# Minibinder design against an anti-anti-sigma factor

The target is an anti-anti-sigma factor from Propionibacteriales.

Target sequence: MRDVEVVDRGSHEIVVFLRGDIDDAMEHDLRAALREIALLEEINDLDRVVVDARDVTTMGRAGLCFLLNLERYGEGRFEVDLSALSRPALRALERSHWHHLPVEA

Starting minibinder: MSEKKLEVAALIFQYVRARKRRDPNLSYEELEEIFERYQYKHAGEVDEELIRVFKELLSRSDGSDEPFFDDYEDSREAFREVFEEVRSQ

Backbone model:
Amino acid sequence: MRDVEVVDRGSHEIVVFLRGDIDDAMEHDLRAALREIALLEEINDLDRVVVDARDVTTMGRAGLCFLLNLERYGEGRFEVDLSALSRPALRALERSHWHHLPVEA
Amino acid sequence: MSEKKLEVAALIFQYVRARKRRDPNLSYEELEEIFERYQYKHAGEVDEELIRVFKELLSRSDGSDEPFFDDYEDSREAFREVFEEVRSQ
Repeated sequence: MRDVEVVDRGSHEIVVFLRGDIDDAMEHDLRAALREIALLEEINDLDRVVVDARDVTTMGRAGLCFLLNLERYGEGRFEVDLSALSRPALRALERSHWHHLPVEA
Repeated sequence: MSEKKLEVAALIFQYVRARKRRDPNLSYEELEEIFERYQYKHAGEVDEELIRVFKELLSRSDGSDEPFFDDYEDSREAFREVFEEVRSQ
């Protein structure tokens, strides 16, 4: 199973659900999700985007790029909440060269 | 009609098409409701002339898989062109 879902919760908040094996086969769907978020931001300002990735079983390059692009787009626009990652997703994020999270410095 | 109001309507149309692509079972009535909702959220009102333009564009793009991407200038221009056509009828 692999899935990405963008849900507008109102009150200037969006939740992005990621589920299953987030690999390169999802690149098109992940780009479309980012585009939807960007359109919603341009229509009405967002305060927060929550990434709910508790059901992610593996996180590949496409998933990591999505998170990076979302963080970059959100700079100066909205907060990106990454507190709901599964253990596999968190490990993938920690192993990558993640420029947004300079935790070791 | 303000230029900004038309520009935002074109953005909402792009969003509505993205929603239809992700959920093909959304009806035209549901898509219209989304368009009205976001128009109201942005402008505090629903402009019936823009609803007519939306309906016309939607019917013309029936089943089209046109790129709903970074080139929203093309979407804005298409929205403006249909707006002028609808008014001239």

All complexes are computer models, and every binding outcome is a prediction drawn from them, not a measurement.

## Step 1: I12N+R19K+R22Y

In the binder's first helix, Ile12 packs against target Ile43, Arg19 grazes target Glu36, and Arg22 forms a salt bridge with that glutamate. Predicted binding deteriorates sharply versus the starting design, which remains the current lead. No reliable complex emerges, perhaps because a nonpolar contact and a charge pair are removed together.

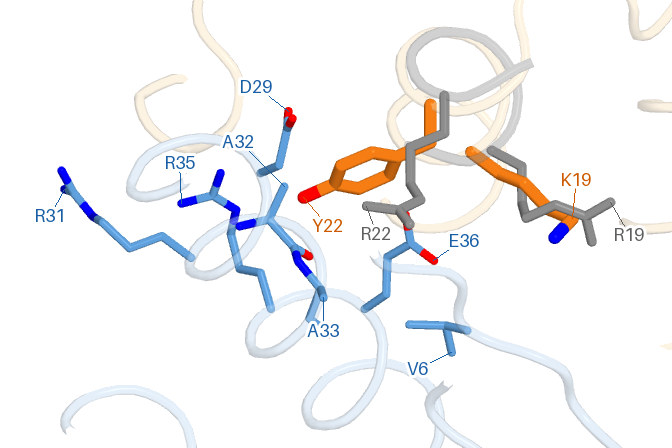
R22Y and R19K overlaid on the earlier pose near target Ala32, Ala33 and Glu36, with old side chains gray, new ones orange and target residues blue. Dashes in these pictures mark polar contacts in a single prediction; the discussion ignores those that don't recur across predictions.

## Step 2: L11F+Y15K+A18F+F69M

Binder Tyr15 rests on target Leu39 and Leu40, and loop residue Phe69 on target Arg35; Leu11 and Ala18 only brush the target. With these changes, the binder is expected to bind far worse. Its placement becomes uncertain. Lysine probably suits the leucine patch poorly, and the phenylalanines may crowd the interface.

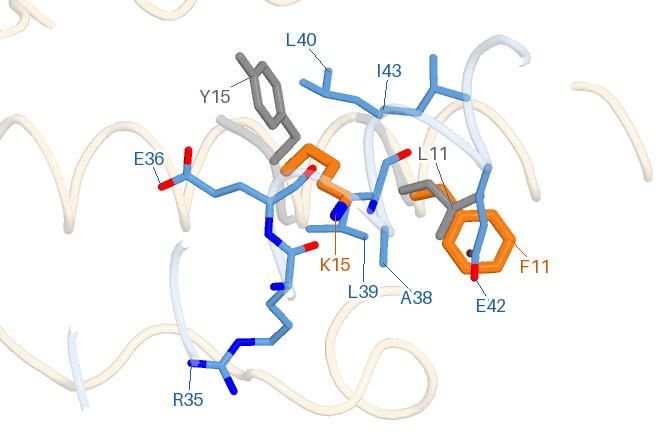
Y15K and L11F overlaid on the earlier pose near target Leu39, Leu40 and Ile43.

## Step 3: I12V+Y38W+K41L

Binder Ile12 and second-helix Tyr38 both contact target Ile43. Tyr38 also packs on target Leu40 and hydrogen-bonds to target Asp8, the salt-bridge partner of binder Lys41. The changes make the design bind much worse in the prediction. No dependable pose is found, possibly because both original links to Asp8 are disturbed.

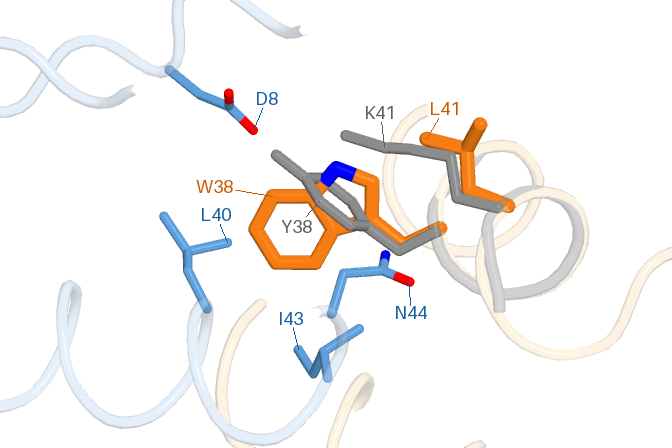
Y38W and K41L overlaid on the earlier pose near target Asp8 and Leu40.

## Step 4: S2D+A18L+Y38E+F68Y

Binder Tyr38 spans target Asp8, Leu40 and Ile43, Ala18 grazes target Glu36, and Ser2 and Phe68 make no lasting contact. Modelled binding deteriorates versus the current lead. Leu18 packs on Glu36 and Glu38 hydrogen-bonds to target Asn44, but Glu38 also sits near Asp8. Repulsion between the acids and loss of the ring's packing likely outweigh the gains.

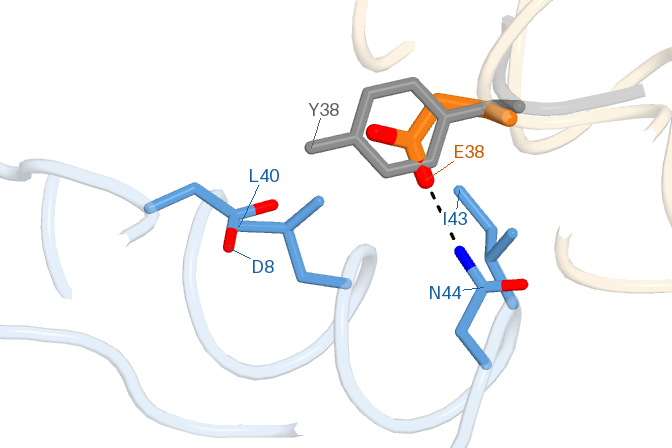
Y38E near target Asp8, Leu40, Ile43 and Asn44.

## Step 5: A18E+R22I+H42F

Binder Ala18 and Arg22 adjoin target Glu36, while His42 hydrogen-bonds to the backbone of target Ile43. With this set in place, the binder is predicted to bind far worse. The model settles on no clear pose. Removing a positive charge and adding a negative one beside Glu36 is a plausible cause, and phenylalanine cannot replace the histidine's hydrogen bond.

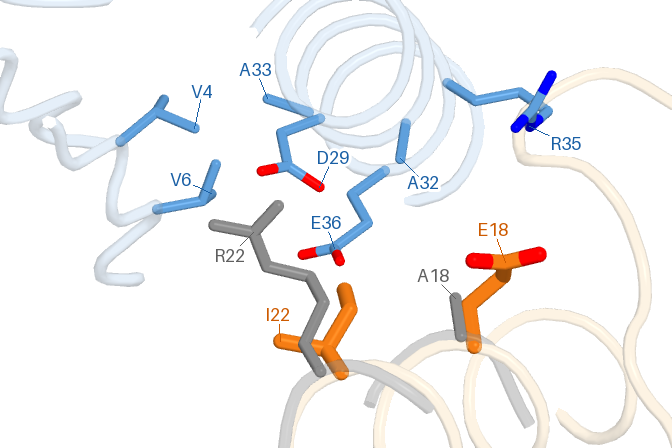
R22I and A18E overlaid on the earlier pose near target Ala32, Arg35 and Glu36.

## Step 6: S2D+H42R+Y72R

Binder His42 bonds to the target Ile43 backbone, fourth-helix Tyr72 grazes target Glu42, and Ser2 has no steady partner. These changes make the design bind better in the model, and it becomes the current lead.

Binder Arg42 packs on Ile43, and Arg72 forms a salt bridge with target Glu42. Binder Leu11 and Tyr15 also settle onto Ile43, and Arg19 pairs with target Glu36. The long, positive side chains appear to suit this acid-bordered nonpolar patch, though neither is tested alone.

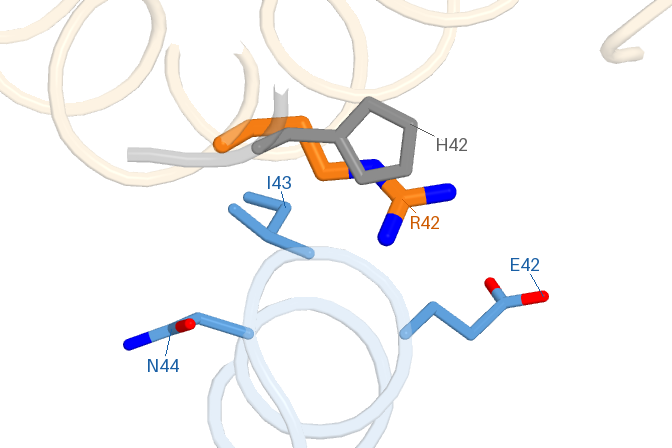
H42R near target Glu42, Ile43 and Asn44.

## Step 7: Y15F+R22K+Y38A+R72Y

Binder Tyr15 and Tyr38 both cover target Leu40 and Ile43, while Arg22 and Arg72 pair with target Glu36 and Glu42, respectively. Computed binding deteriorates steeply versus the current lead. No reliable complex forms, probably reflecting the combined loss of the Tyr38 ring and the Arg72 charge.

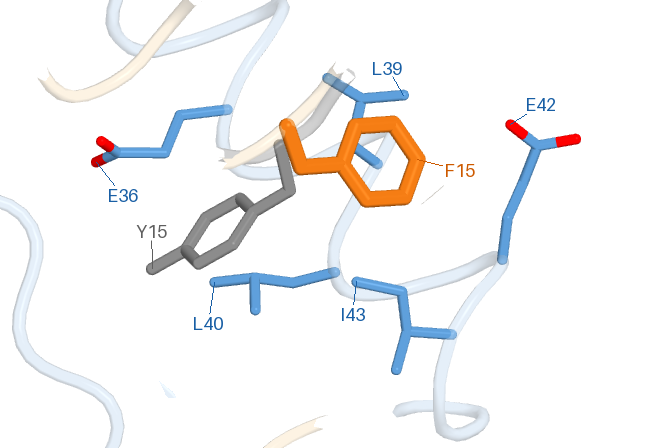
Y15F overlaid on the earlier pose near target Glu36, Leu39, Leu40 and Ile43.

## Step 8: V8I+D23N+R76L+F83Y

These binder positions, in the first helix, the following loop and the fourth helix, make no steady target contact. With the changes in place, the binder is expected to bind better, and it becomes the current lead. The new residues also stay off the target, so direct contacts do not explain the gain.

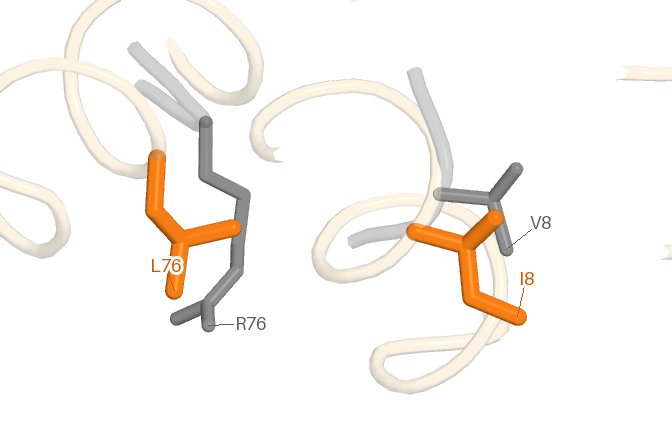
V8I and R76L, with no target residue close enough to be drawn.

## Step 9: L6V+L11A+E49L+F69M

In the current lead, binder Leu11 packs on target Glu42 and Ile43; the other positions have no steady partner. The changes make predicted binding much weaker. Ala11 only skims Ile43, and binder Arg42 loses a hydrogen bond that the current lead makes to the Ile43 backbone. Alanine is probably too short to cover this site.

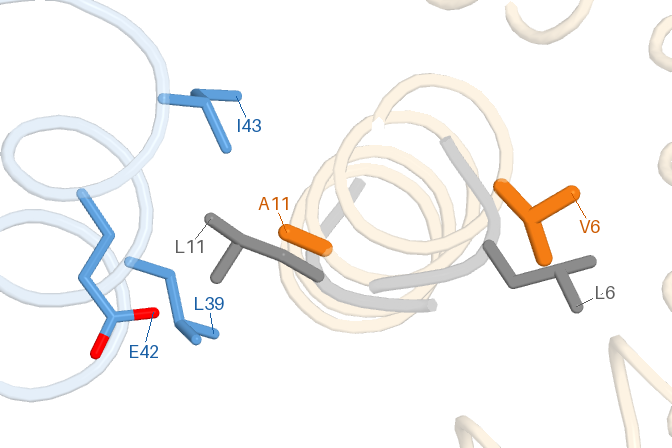
L11A and L6V, with target Leu39, Glu42 and Ile43.

## Step 10: L11A+A43S+D74A+L76I

Of these binder residues, only Leu11 steadily touches the target, at Glu42 and Ile43. Modelled binding deteriorates greatly versus the current lead. Ala11 hardly reaches Ile43, and hydrogen bonds from binder Arg42 to Ile43 and from the binder Asp70 backbone to target Arg35 disappear. New polar links to target Asn44 and Asp45 apparently cannot compensate.

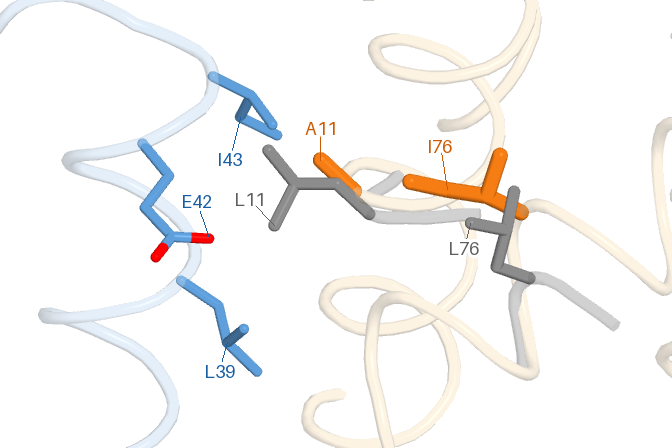
L11A and L76I, with target Leu39, Glu42 and Ile43.

## Step 11: L11F+Y15F+K41P+R72Y

Binder Leu11 and Tyr15 pack on the target helix, while Lys41 and Arg72 pair with target Asp8 and Glu42, respectively. With these changes, the binder is predicted to bind far worse. Its pose is unresolved. Neither salt bridge can form, and proline may distort the binder's second helix.

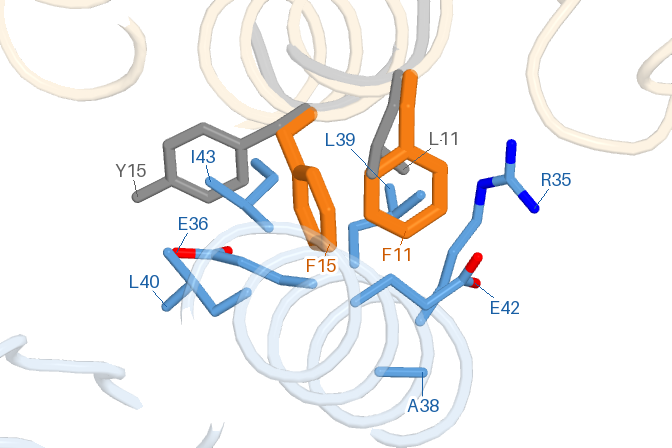
Y15F and L11F overlaid on the earlier pose near target Leu39, Glu42 and Ile43.

## Step 12: I12A+Q14F+Y15F+K41A

Binder Ile12, Gln14 and Tyr15 together cover target Leu39 and Ile43, and Lys41 pairs with target Asp8. This set makes the design bind much worse in the model. No trustworthy pose results; the alanines plausibly give up too much packing and charge pairing.

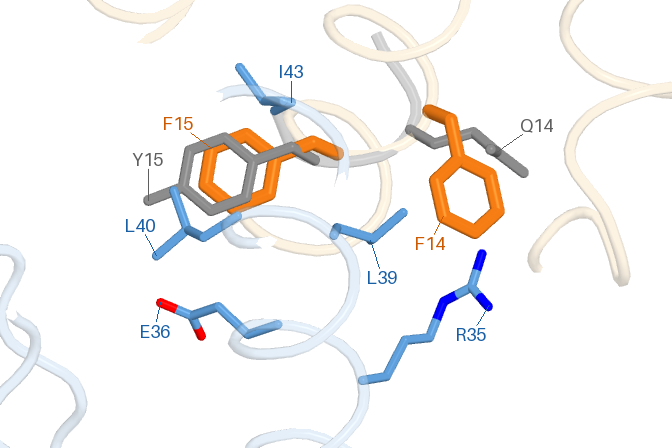
Y15F and Q14F overlaid on the earlier pose near target Leu39, Leu40 and Ile43.

## Step 13: L11A+A18L+V82I

Binder Leu11 lies against target Glu42 and Ile43, Ala18 brushes target Leu39, and Val82 makes no steady contact. Expected binding deteriorates sharply versus the current lead. Leu18 reaches target Arg35, Glu36 and Leu39, but Ala11 makes only glancing contact and binder Arg22 lifts off target Ala32 and Ala33. Added bulk farther along the helix does not seem to replace Leu11.

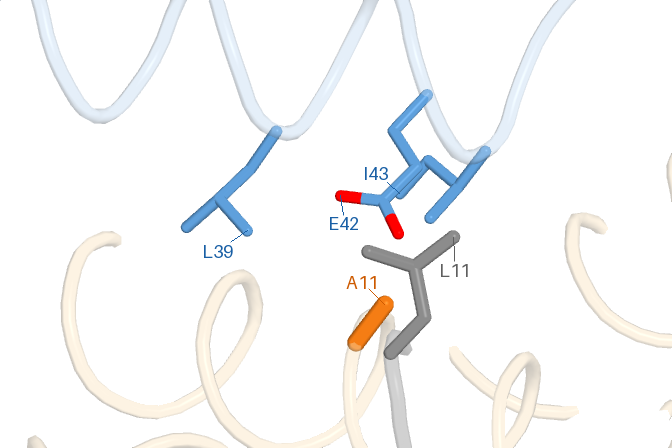
L11A near target Leu39, Glu42 and Ile43.

## Step 14: A18L+K41R+E77K

Binder Ala18 grazes target Leu39, Lys41 pairs with target Asp8, and Glu77 has no steady partner. With these changes, the binder is predicted to bind worse. Arg41 keeps the salt bridge and Leu18 packs on target Glu36, yet binder Leu11 leaves target Ile43 and binder Arg22 leaves target Ala32. The larger residue at position 18 may displace the first helix.

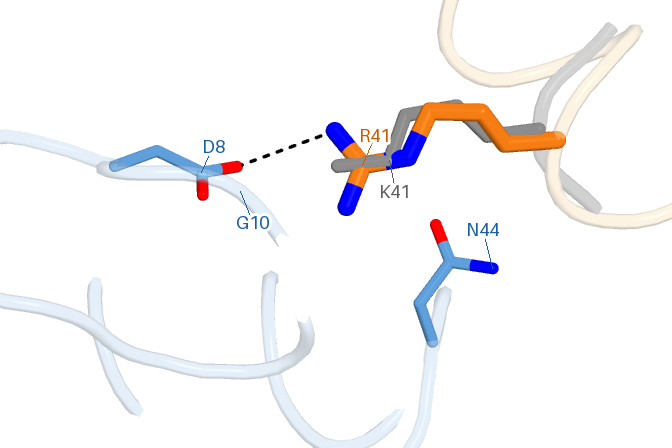
K41R near target Asp8, Gly10 and Asn44.

## Step 15: K41R+R42M+D70E+R72I

Binder Lys41 pairs with target Asp8, Arg42 packs and hydrogen-bonds at target Ile43, the Asp70 backbone bonds to target Arg35, and Arg72 pairs with target Glu42. The changes make computed binding far weaker. Arg41 retains its bridge and Met42 its packing, but the Ile43 hydrogen bond is gone, and Glu70 and Ile72 lose steady contact. These polar losses likely account for the drop.

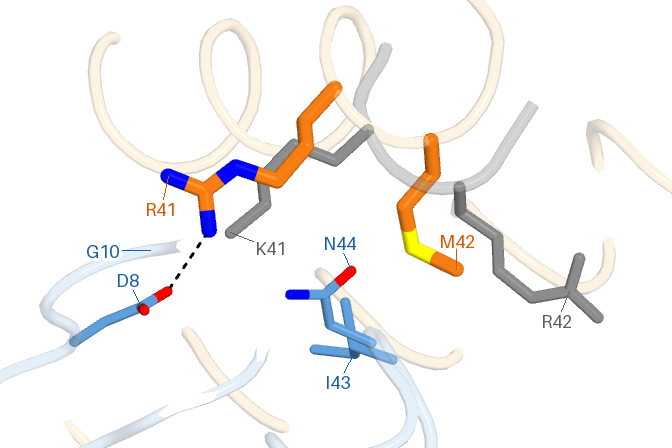
K41R and R42M near target Asp8, Ile43 and Asn44.

## Step 16: L11A+A18L+K41R

Binder Leu11 packs on target Glu42 and Ile43, Ala18 skims target Leu39, and Lys41 pairs with target Asp8. Predicted binding deteriorates greatly versus the current lead. Arg41 keeps its bridge and Leu18 meets target Arg35 and Glu36, but Ala11 makes little contact and binder Arg22 and Arg42 lose interactions. The drop exceeds that of step 14, which shares A18L+K41R, again implicating L11A.

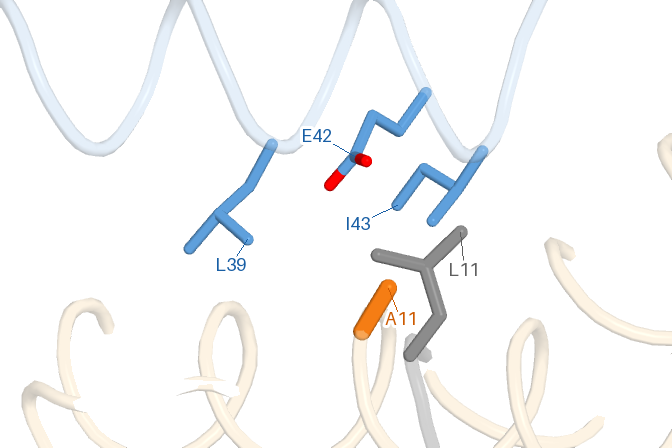
L11A beside target Leu39, Glu42 and Ile43.

## Step 17: Q14M+Y15F+R22K+F69W

Binder Gln14 and Tyr15 pack on the target helix, and Phe69 has no steady partner. Arg22 touches target Ala32 and Ala33, pairs with Glu36 and hydrogen-bonds to the Val4 backbone. With this set, the binder is expected to bind worse. Met14 and Phe15 preserve the packing, but Lys22 keeps only the Val4 bond and binder Arg42 stops packing on target Ile43. Lysine may be unable to span the partners that arginine reaches.

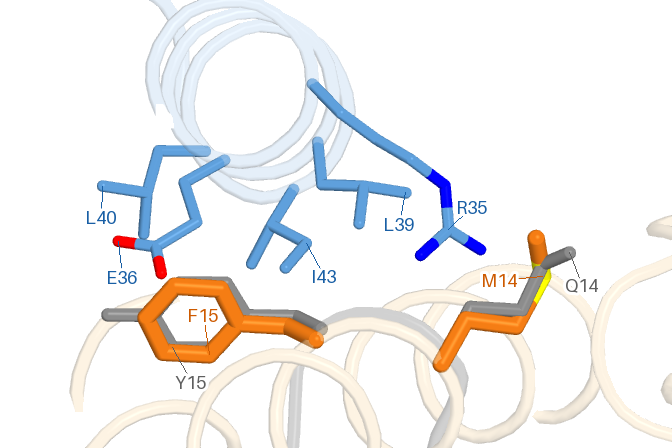
Y15F and Q14M near target Glu36, Leu39, Leu40 and Ile43.

## Final design

The best design is that of step 8, carrying S2D+H42R+Y72R and V8I+D23N+R76L+F83Y. It is predicted to bind far better than the start, with a confidently modelled interface.

Final sequence: MDEKKLEIAALIFQYVRARKRRNPNLSYEELEEIFERYQYKRAGEVDEELIRVFKELLSRSDGSDEPFFDDREDSLEAFREVYEEVRSQ

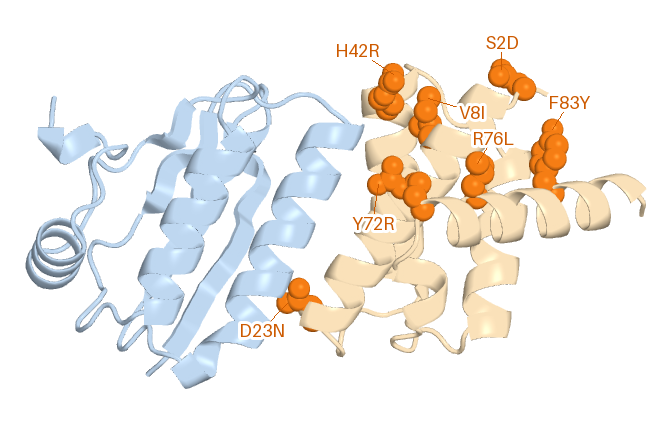
The final complex, with the target pale blue, the binder pale orange and side chains that differ from the start as orange spheres.

## What the target wants

The predictions favor covering target Leu39, Leu40 and Ile43 with binder Leu11, Ile12, Gln14, Tyr15 and Tyr38. They also favor positive side chains facing the surrounding acids: binder Arg22 at target Glu36, Lys41 at Asp8 and Arg72 at Glu42. Binder Tyr38 and Arg42 each combine packing with a hydrogen bond, to Asp8 and the Ile43 backbone respectively, and the Asp70 backbone engages target Arg35.

The predictions disfavor shrinking binder Leu11, enlarging Ala18, placing acids beside target Asp8 or Glu36, and removing the salt bridges. Even Y15F appears only in variants with weaker predicted binding. Because every step combines changes, these preferences remain inferences.